The site on the bacterial flagellar hook-basal body complex protein FliE poses a problem of mixed chemistry. It is a long, largely helical surface where nonpolar side chains lie among charged ones, so a binder has to cover greasy patches without shutting unpaired charges away from water.

Target sequence: MEKPAVGNKVSEGMPKSFSAFLQDALNHVNDLHKQADAAAAELAAGKAIDLHQVVIASEKAGIATQLTLQVRNKVMEAYQEIMRMQV

The starting design is a 90-residue minibinder that lays two helices against this surface: SRLLLRRRRRRRSRKKRKIRKLEAVVKDTIDEVKLESEIFLAKVRKRVSRNSRKSRRLYREAKKAARDVIKSTKKIAKGFYKAAVKAILA

Structure prediction before any mutation:
């Protein structure tokens, strides 16, 4: 498959600025997972932490992951399909 | 030249169709995120005690987290929309 060099043809991938937005979102998701892991570790170490706080942190990280990937997948597929509608 | 004007109108119309389709996808994606956020809040309500003094505070924190996720998702979707429109119009 030939890679086009001219700007009127988008043969692959997402716009560069969207890739940057997505990378920032994925970094934030990773931070949420680290926070949830830290809260779980504190609970396991017997610290006086509320179990509900661990549950909320874990669920927040999970839904943020799910929604970020969902946005990426749906919007990427739609963009690629729309760009194939050349003319 | 009249032929050139017809060609320009056709291209503009096709680009408008692409942009409207992209807008619909972005709207549908945001609506799905709102639905998933409601499911998340229902899960939290089930896991925190209804009668606990802490449950109202924890649920409020969960609602804030859901709003933050929705806000972030809208920002990403709008950024993508703007970049894609620029590429379509180029």
């Amino acid at each position: 498959m030939e890679k086009p060099a001219v700007g009127n043809k988008v043969s692959e991938g997402m716009p560069k600025s969207f890739s940057a937005f997505l990378q920032d979102a994925l970094n934030h998701v990773n931070d949420l997972h680290k926070q949830a892991d830290a809260a779980a570790a504190e609970l396991a170490a017997g610290k006086a932490i509320d179990l509900h706080q661990v549950v909320i942190a874990s669920e927040k990280a999970g839904i943020a992951t799910q929604l970020t990937l969902q946005v990426r997948n749906k919007v990427m597929e739609a963009y690629q399909e729309i760009m194939r509608m050349q003319v | 030249s009249r032929l050139l004007l017809r060609r320009r109108r056709r291209r503009r119309s096709r680009k408008k169709r692409k942009i409207r389709k992209l807008e619909a996808v972005v709207k549908d994606t945001i609506d799905e995120v709102k639905l998933e956020s409601e499911i998340f809040l229902a899960k939290v309500r089930k896991r925190v005690s209804r009668n606990s003094r802490k449950s109202r505070r924890l649920y409020r924190e969960a609602k804030k987290a859901a709003r933050d996720v929705i806000k972030s998702t809208k920002k990403i979707a709008k950024g993508f929309y703007k970049a894609a429109v620029k590429a379509i119009l180029a």

Each design makes replacements in the parent sequence, meaning the best binder so far. Replacements always refer to binder positions. All structures here are computed, and every gain, loss or unchanged outcome is likewise an estimate rather than a measurement.

## Design 1

What does K18Y/L58M do to the starting design?

Result: Predicted affinity falls. In the parent sequence, K18 on helix 1 lies against target I82 and M85 and hydrogen-bonds to the M85 backbone, while L58 on helix 2 meets target H52, Q53 and I56. The new design cannot be placed reliably, so its contacts are unknown and neither replacement can be singled out.

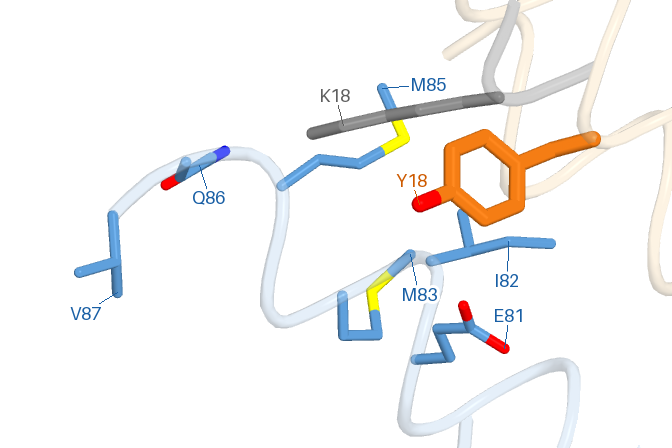
K18Y near target E81, I82 and M85, with the old side chain gray, the new one orange and target residues blue. Dashes in these pictures mark polar contacts in a single prediction; only those that persist from model to model count as bonds in the text.

## Design 2

How does the starting design respond to F40R/F80Y?

Result: The pair is predicted to be damaging. Binder F40 originally rests on target E59 and I63, and binder F80 sits among target M14, F18, V75 and Y79. Burying a charge or a hydroxyl may be costly here, but no dependable binding geometry emerges to check this.

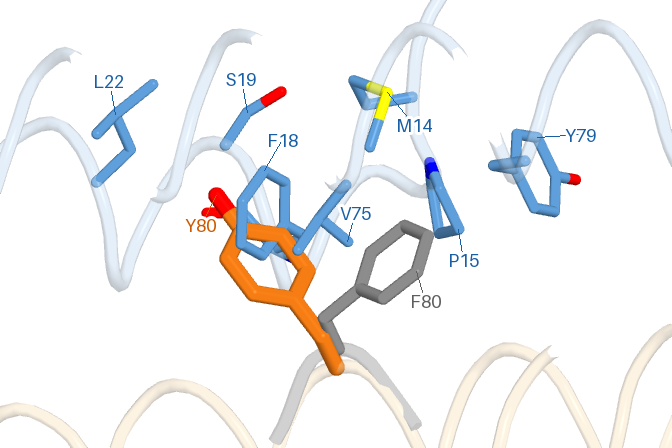
F80Y laid onto the earlier design's pose, among target M14, F18, V75 and Y79.

## Design 3

What follows from adding aromatic rings through K21F/A62Y?

Result: The modelled interface improves, and this becomes the parent sequence. Binder K21 forms a salt bridge with target E81 and touches I82; phenylalanine gives up the charge pair but covers target A78, E81, I82 and M85. On helix 2, where A62 has no lasting contact, tyrosine reaches target I56 and E59 and hydrogen-bonds to E59. Binder T73 also gains contact with target L67. Either ring, or both, may help by covering more surface.

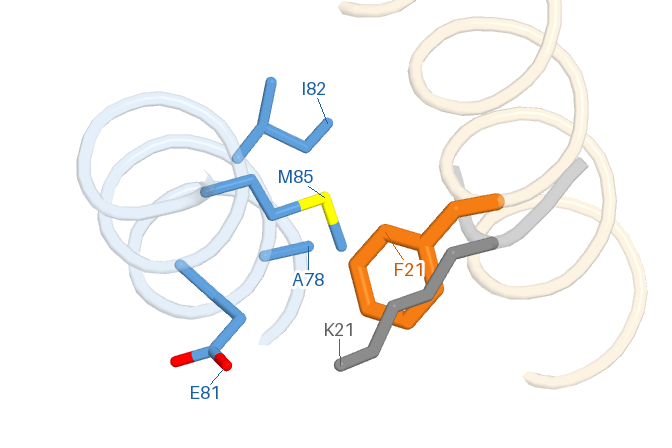
K21F beside target A78, E81, I82 and M85.

## Design 4

Does R12L/R14H, early in helix 1, make a difference?

Result: It is predicted to be tolerated, with no clear gain, so the parent sequence stays. Position 12 has no persistent target contact with either side chain, and histidine loses the contact between binder R14 and target V87. Neither arginine seems essential.

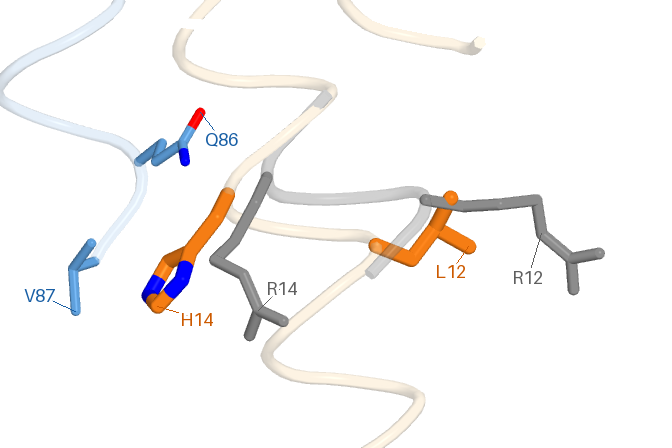
R14H and R12L, shown with target Q86 and V87.

## Design 5

What happens with F21N/G79Y?

Result: Predicted affinity falls sharply. Asparagine removes the binder ring covering target A78, E81, I82 and M85, while tyrosine adds bulk where binder G79 only grazes the target's own F21. Lost packing and crowding are both plausible causes, though the new complex is too uncertain to tell.

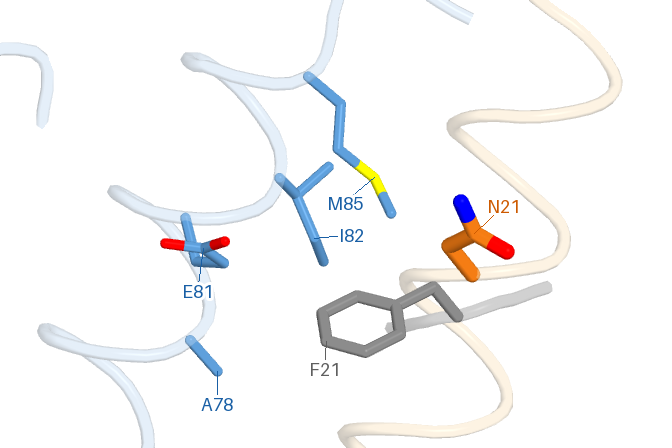
F21N beside target A78, E81, I82 and M85.

## Design 6

How does R14I/E36Q/T73M fare?

Result: Predicted affinity rises greatly, and all three replacements join the parent sequence. Binder I14 keeps the contact with target V87, and binder Q36 the one with target L67, each removing a charge beside a nonpolar partner. Binder M73 retains threonine's contacts with target L67 and V71 and adds T68. Better-matched polarity and methionine's reach may both contribute; their shares are unresolved.

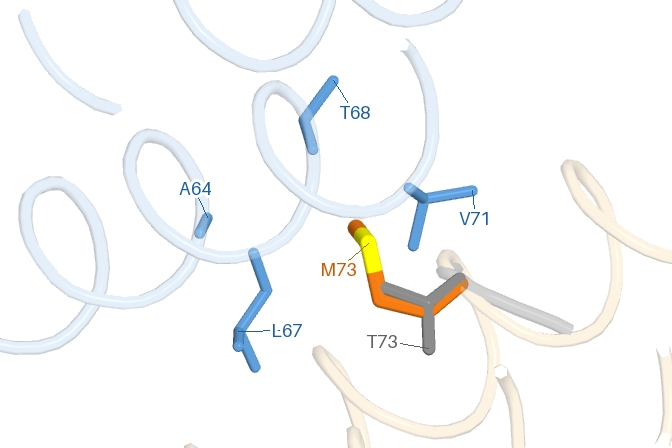
T73M against target A64, L67, T68 and V71.

## Design 7

What is the effect of S37A/R47K/M73L?

Result: The modelled interface deteriorates. Binder R47 forms a salt bridge with target E59, which lysine does not maintain here. Leucine at 73 still meets target L67, T68 and V71, and alanine at 37 still brushes target I63, though no longer L67. The missing salt bridge is a possible cause, as is leucine's branched shape.

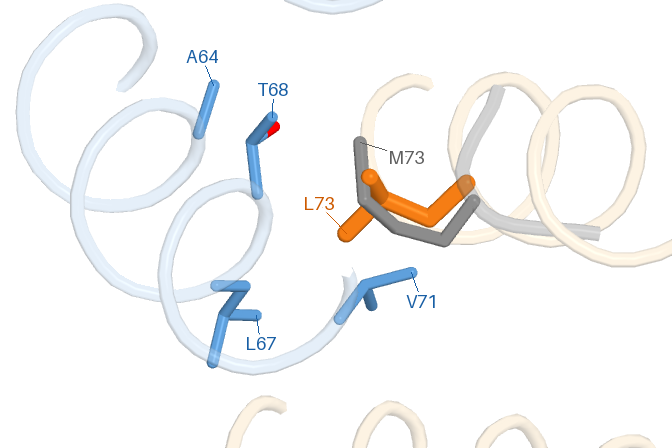
M73L against target A64, L67, T68 and V71.

## Design 8

Where does K18I/R47K lead?

Result: It is predicted to be severely damaging. In the parent sequence, K18 lies along target I82 and M85, and R47 pairs with target E59. Branched isoleucine may substitute poorly for lysine's flexible chain, but without a trustworthy model of the complex this remains conjecture.

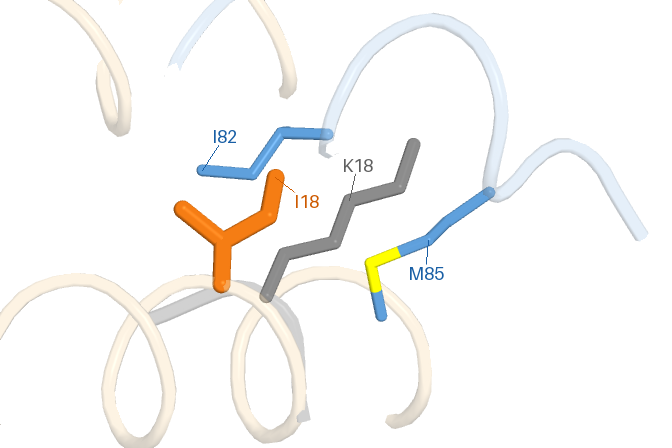
K18I laid onto the earlier design's pose, beside target I82 and M85.

## Design 9

How does R17L/S72T compare with the parent sequence?

Result: Predicted affinity falls steeply. Binder position 17 loses a faint contact with target M85, while threonine at 72 meets target H28 more fully than serine does. Elsewhere, binder M73 and I76 lose target V71, and binder F80 exchanges target M14 for F21, L22 and V71. This suggests an unfavorable shift in how helix 2 sits.

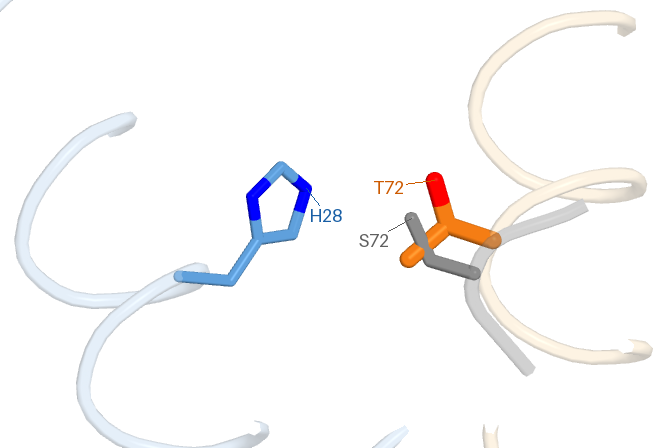
S72T next to target H28.

## Design 10

What comes of R17M/K54S/A65S?

Result: The modelled interface deteriorates badly. Light contacts disappear between binder position 17 and target M85, and between binder position 54 and target D50 and H52. Serine at 65 touches target K60, as alanine does. A hydroxyl may suit that lysine's hydrocarbon stem poorly, but the contacts do not explain so large a loss.

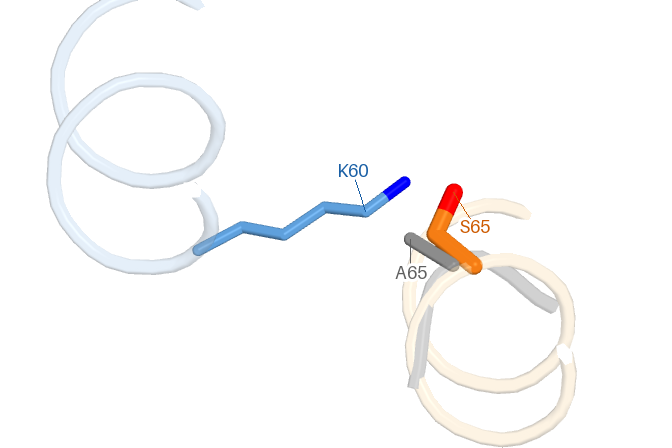
A65S beside target K60, with the old binder laid onto the new pose.

## Design 11

What does R10W/R47K/A83I change?

Result: Predicted affinity falls. Isoleucine at 83 adds target S17 and F21 to alanine's contacts with P15 and F18. Binder position 10 still skims target V87, and this time binder K47 keeps the salt bridge to target E59. However, binder E61, Y62 and F80 lose packing against target I56, E59 and M14, respectively. Added bulk at 83 may disturb the fit along helix 2.

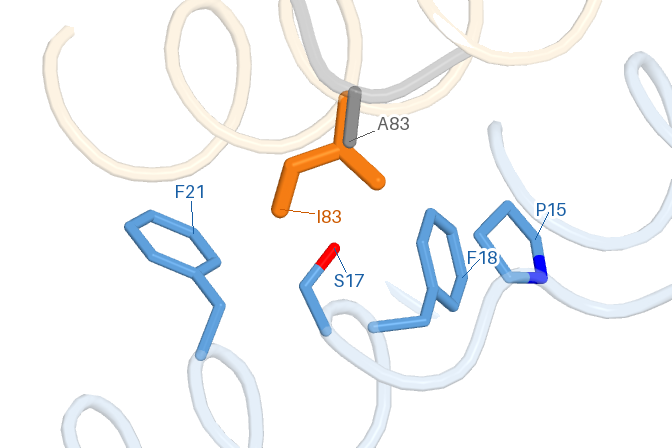
A83I among target P15, S17, F18 and F21.

## Design 12

How does the binder respond to I14E/F80V?

Result: The replacements are predicted to be highly damaging. Glutamate puts a charge at the position facing target V87, and valine removes the ring that spans target M14, F18, V75 and Y79. Either could weaken nonpolar packing, although no reliable arrangement of the chains is found.

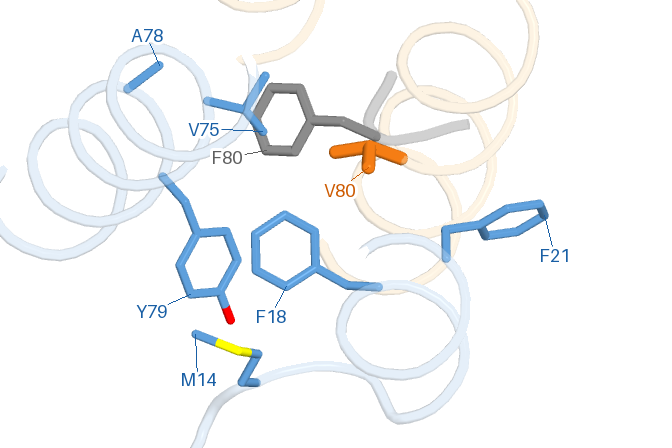
F80V among target M14, F18, V75 and Y79.

## Design 13

What is the outcome of F21Y/L58M?

Result: Predicted affinity holds about level, and the parent sequence is kept. Tyrosine at 21 preserves contact with target A78, E81 and I82 and reaches M85, suggesting room for a hydroxyl on this ring. Methionine at 58 keeps target H52 but loses I56, and binder A83 loses target P15. These changes may be minor or may offset one another.

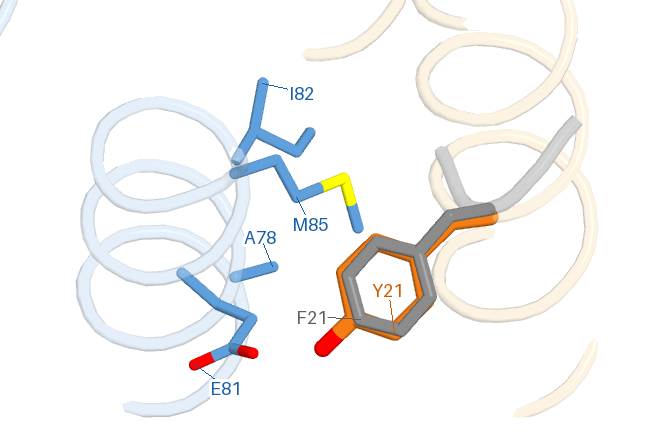
F21Y beside target A78, E81, I82 and M85.

## Design 14

How does F21W/D68E/M73Q turn out?

Result: The modelled interface deteriorates. Tryptophan at 21 touches only target M85, leaving A78, E81 and I82, perhaps because it is too large to sit as phenylalanine does. Binder E68 preserves the salt bridge to target K60 and adds packing there. Binder Q73 keeps methionine's partners and hydrogen-bonds to target T68. Binder F80 and A83 also lose target M14 and P15, so the cause could be shared.

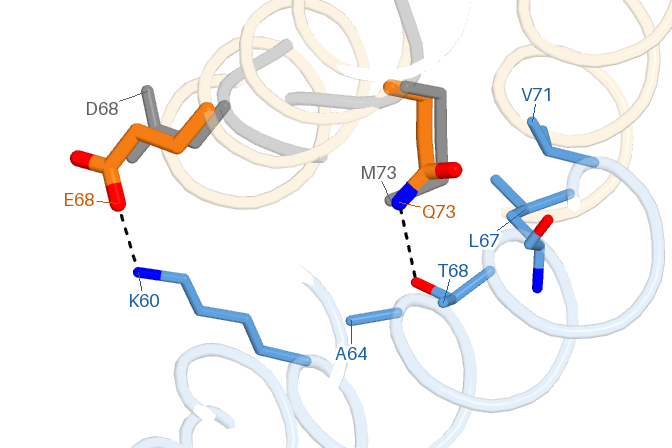
M73Q and D68E with target K60, L67, T68 and V71.

## Design 15

What happens when the parent sequence takes R10K/K75R/I88Y?

Result: There is a large fall in predicted affinity. Binder position 88 moves from target I82 to M83, position 10 loses its glancing contact with target V87, and position 75 still just brushes target F21. Binder I14, L58 and F80 lose target V87, I56 and M14, respectively. The larger tyrosine may unsettle the fit, though its effect is not isolated.

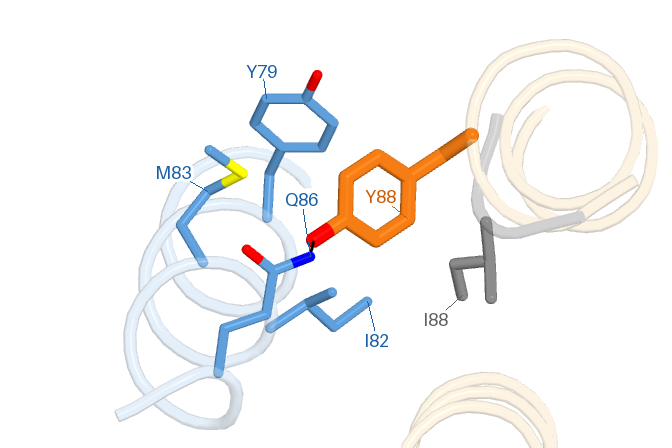
I88Y near target Y79, I82, M83 and Q86.

## Design 16

What does R47L/M73Q do?

Result: The combination is predicted to be strongly damaging. Leucine cannot reproduce arginine's salt bridge to target E59, and binder Y62 loses its hydrogen bond to the same glutamate. Binder Q73 keeps methionine's contacts and again hydrogen-bonds to target T68, while binder A87 gains target P15. Depriving target E59 of these polar partners is a plausible cause, and glutamine's polarity may add to the cost.

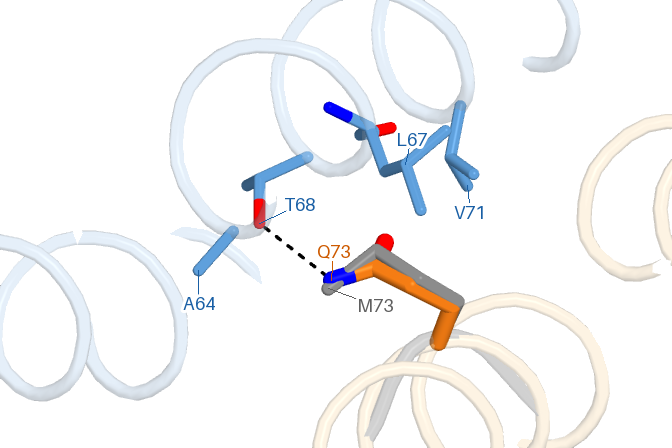
M73Q against target A64, L67, T68 and V71.

## Design 17

How does V48L/A65V affect the interface?

Result: The pair is predicted to be advantageous and is carried forward. Binder loop position 48 makes no sustained target contact before or after. Valine at 65 lies against target K60, as alanine does, and may cover its hydrocarbon stem better. Binder I76 gains target F18 while binder L58 loses target I56, so the contacts offer no clear explanation.

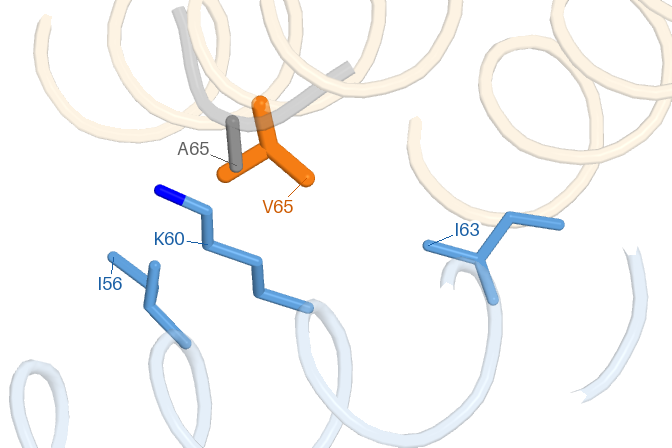
A65V near target I56, K60 and I63.

## The resulting sequence

Design 17 is the best overall. It carries R14I/K21F/E36Q/V48L/A62Y/A65V/T73M, its interface is modelled with confidence, and its predicted affinity is far above that of the starting design.

Final sequence: SRLLLRRRRRRRSIKKRKIRFLEAVVKDTIDEVKLQSEIFLAKVRKRLSRNSRKSRRLYREYKKVARDVIKSMKKIAKGFYKAAVKAILA

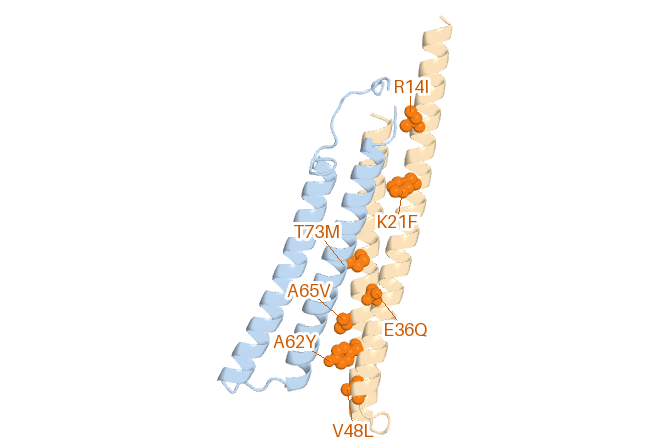
The whole final complex, with the target pale blue, the binder pale orange and side chains that differ from the start as orange spheres.

## What does this target want from a binder?

The predictions favor well-fitted nonpolar contact along both binder helices. Because replacements always come in groups, each preference is an inference. On helix 1, the favored choices are isoleucine at 14 against target V87, lysine at 18 along target I82 and M85, phenylalanine or tyrosine at 21 over target A78, E81 and I82, neutral glutamine at 36 beside target L67, and phenylalanine at 40 on target I63. On helix 2, they are valine at 65 against target K60, methionine at 73 across target L67, T68 and V71, phenylalanine at 80 among target F18, V75 and Y79, and isoleucine at 88 on target I82.

The predictions also favor partners for the charges in the middle of the site: binder R47 and Y62 for target E59, and an acidic residue at binder position 68 for target K60.

They argue against replacing binder K18, R47 or F80, and against asparagine or tryptophan at 21, serine at 65, leucine or glutamine at 73, and extra bulk at 83 or 88. A new local contact is not enough to raise predicted affinity, since several designs that gain one lose packing elsewhere and fare worse.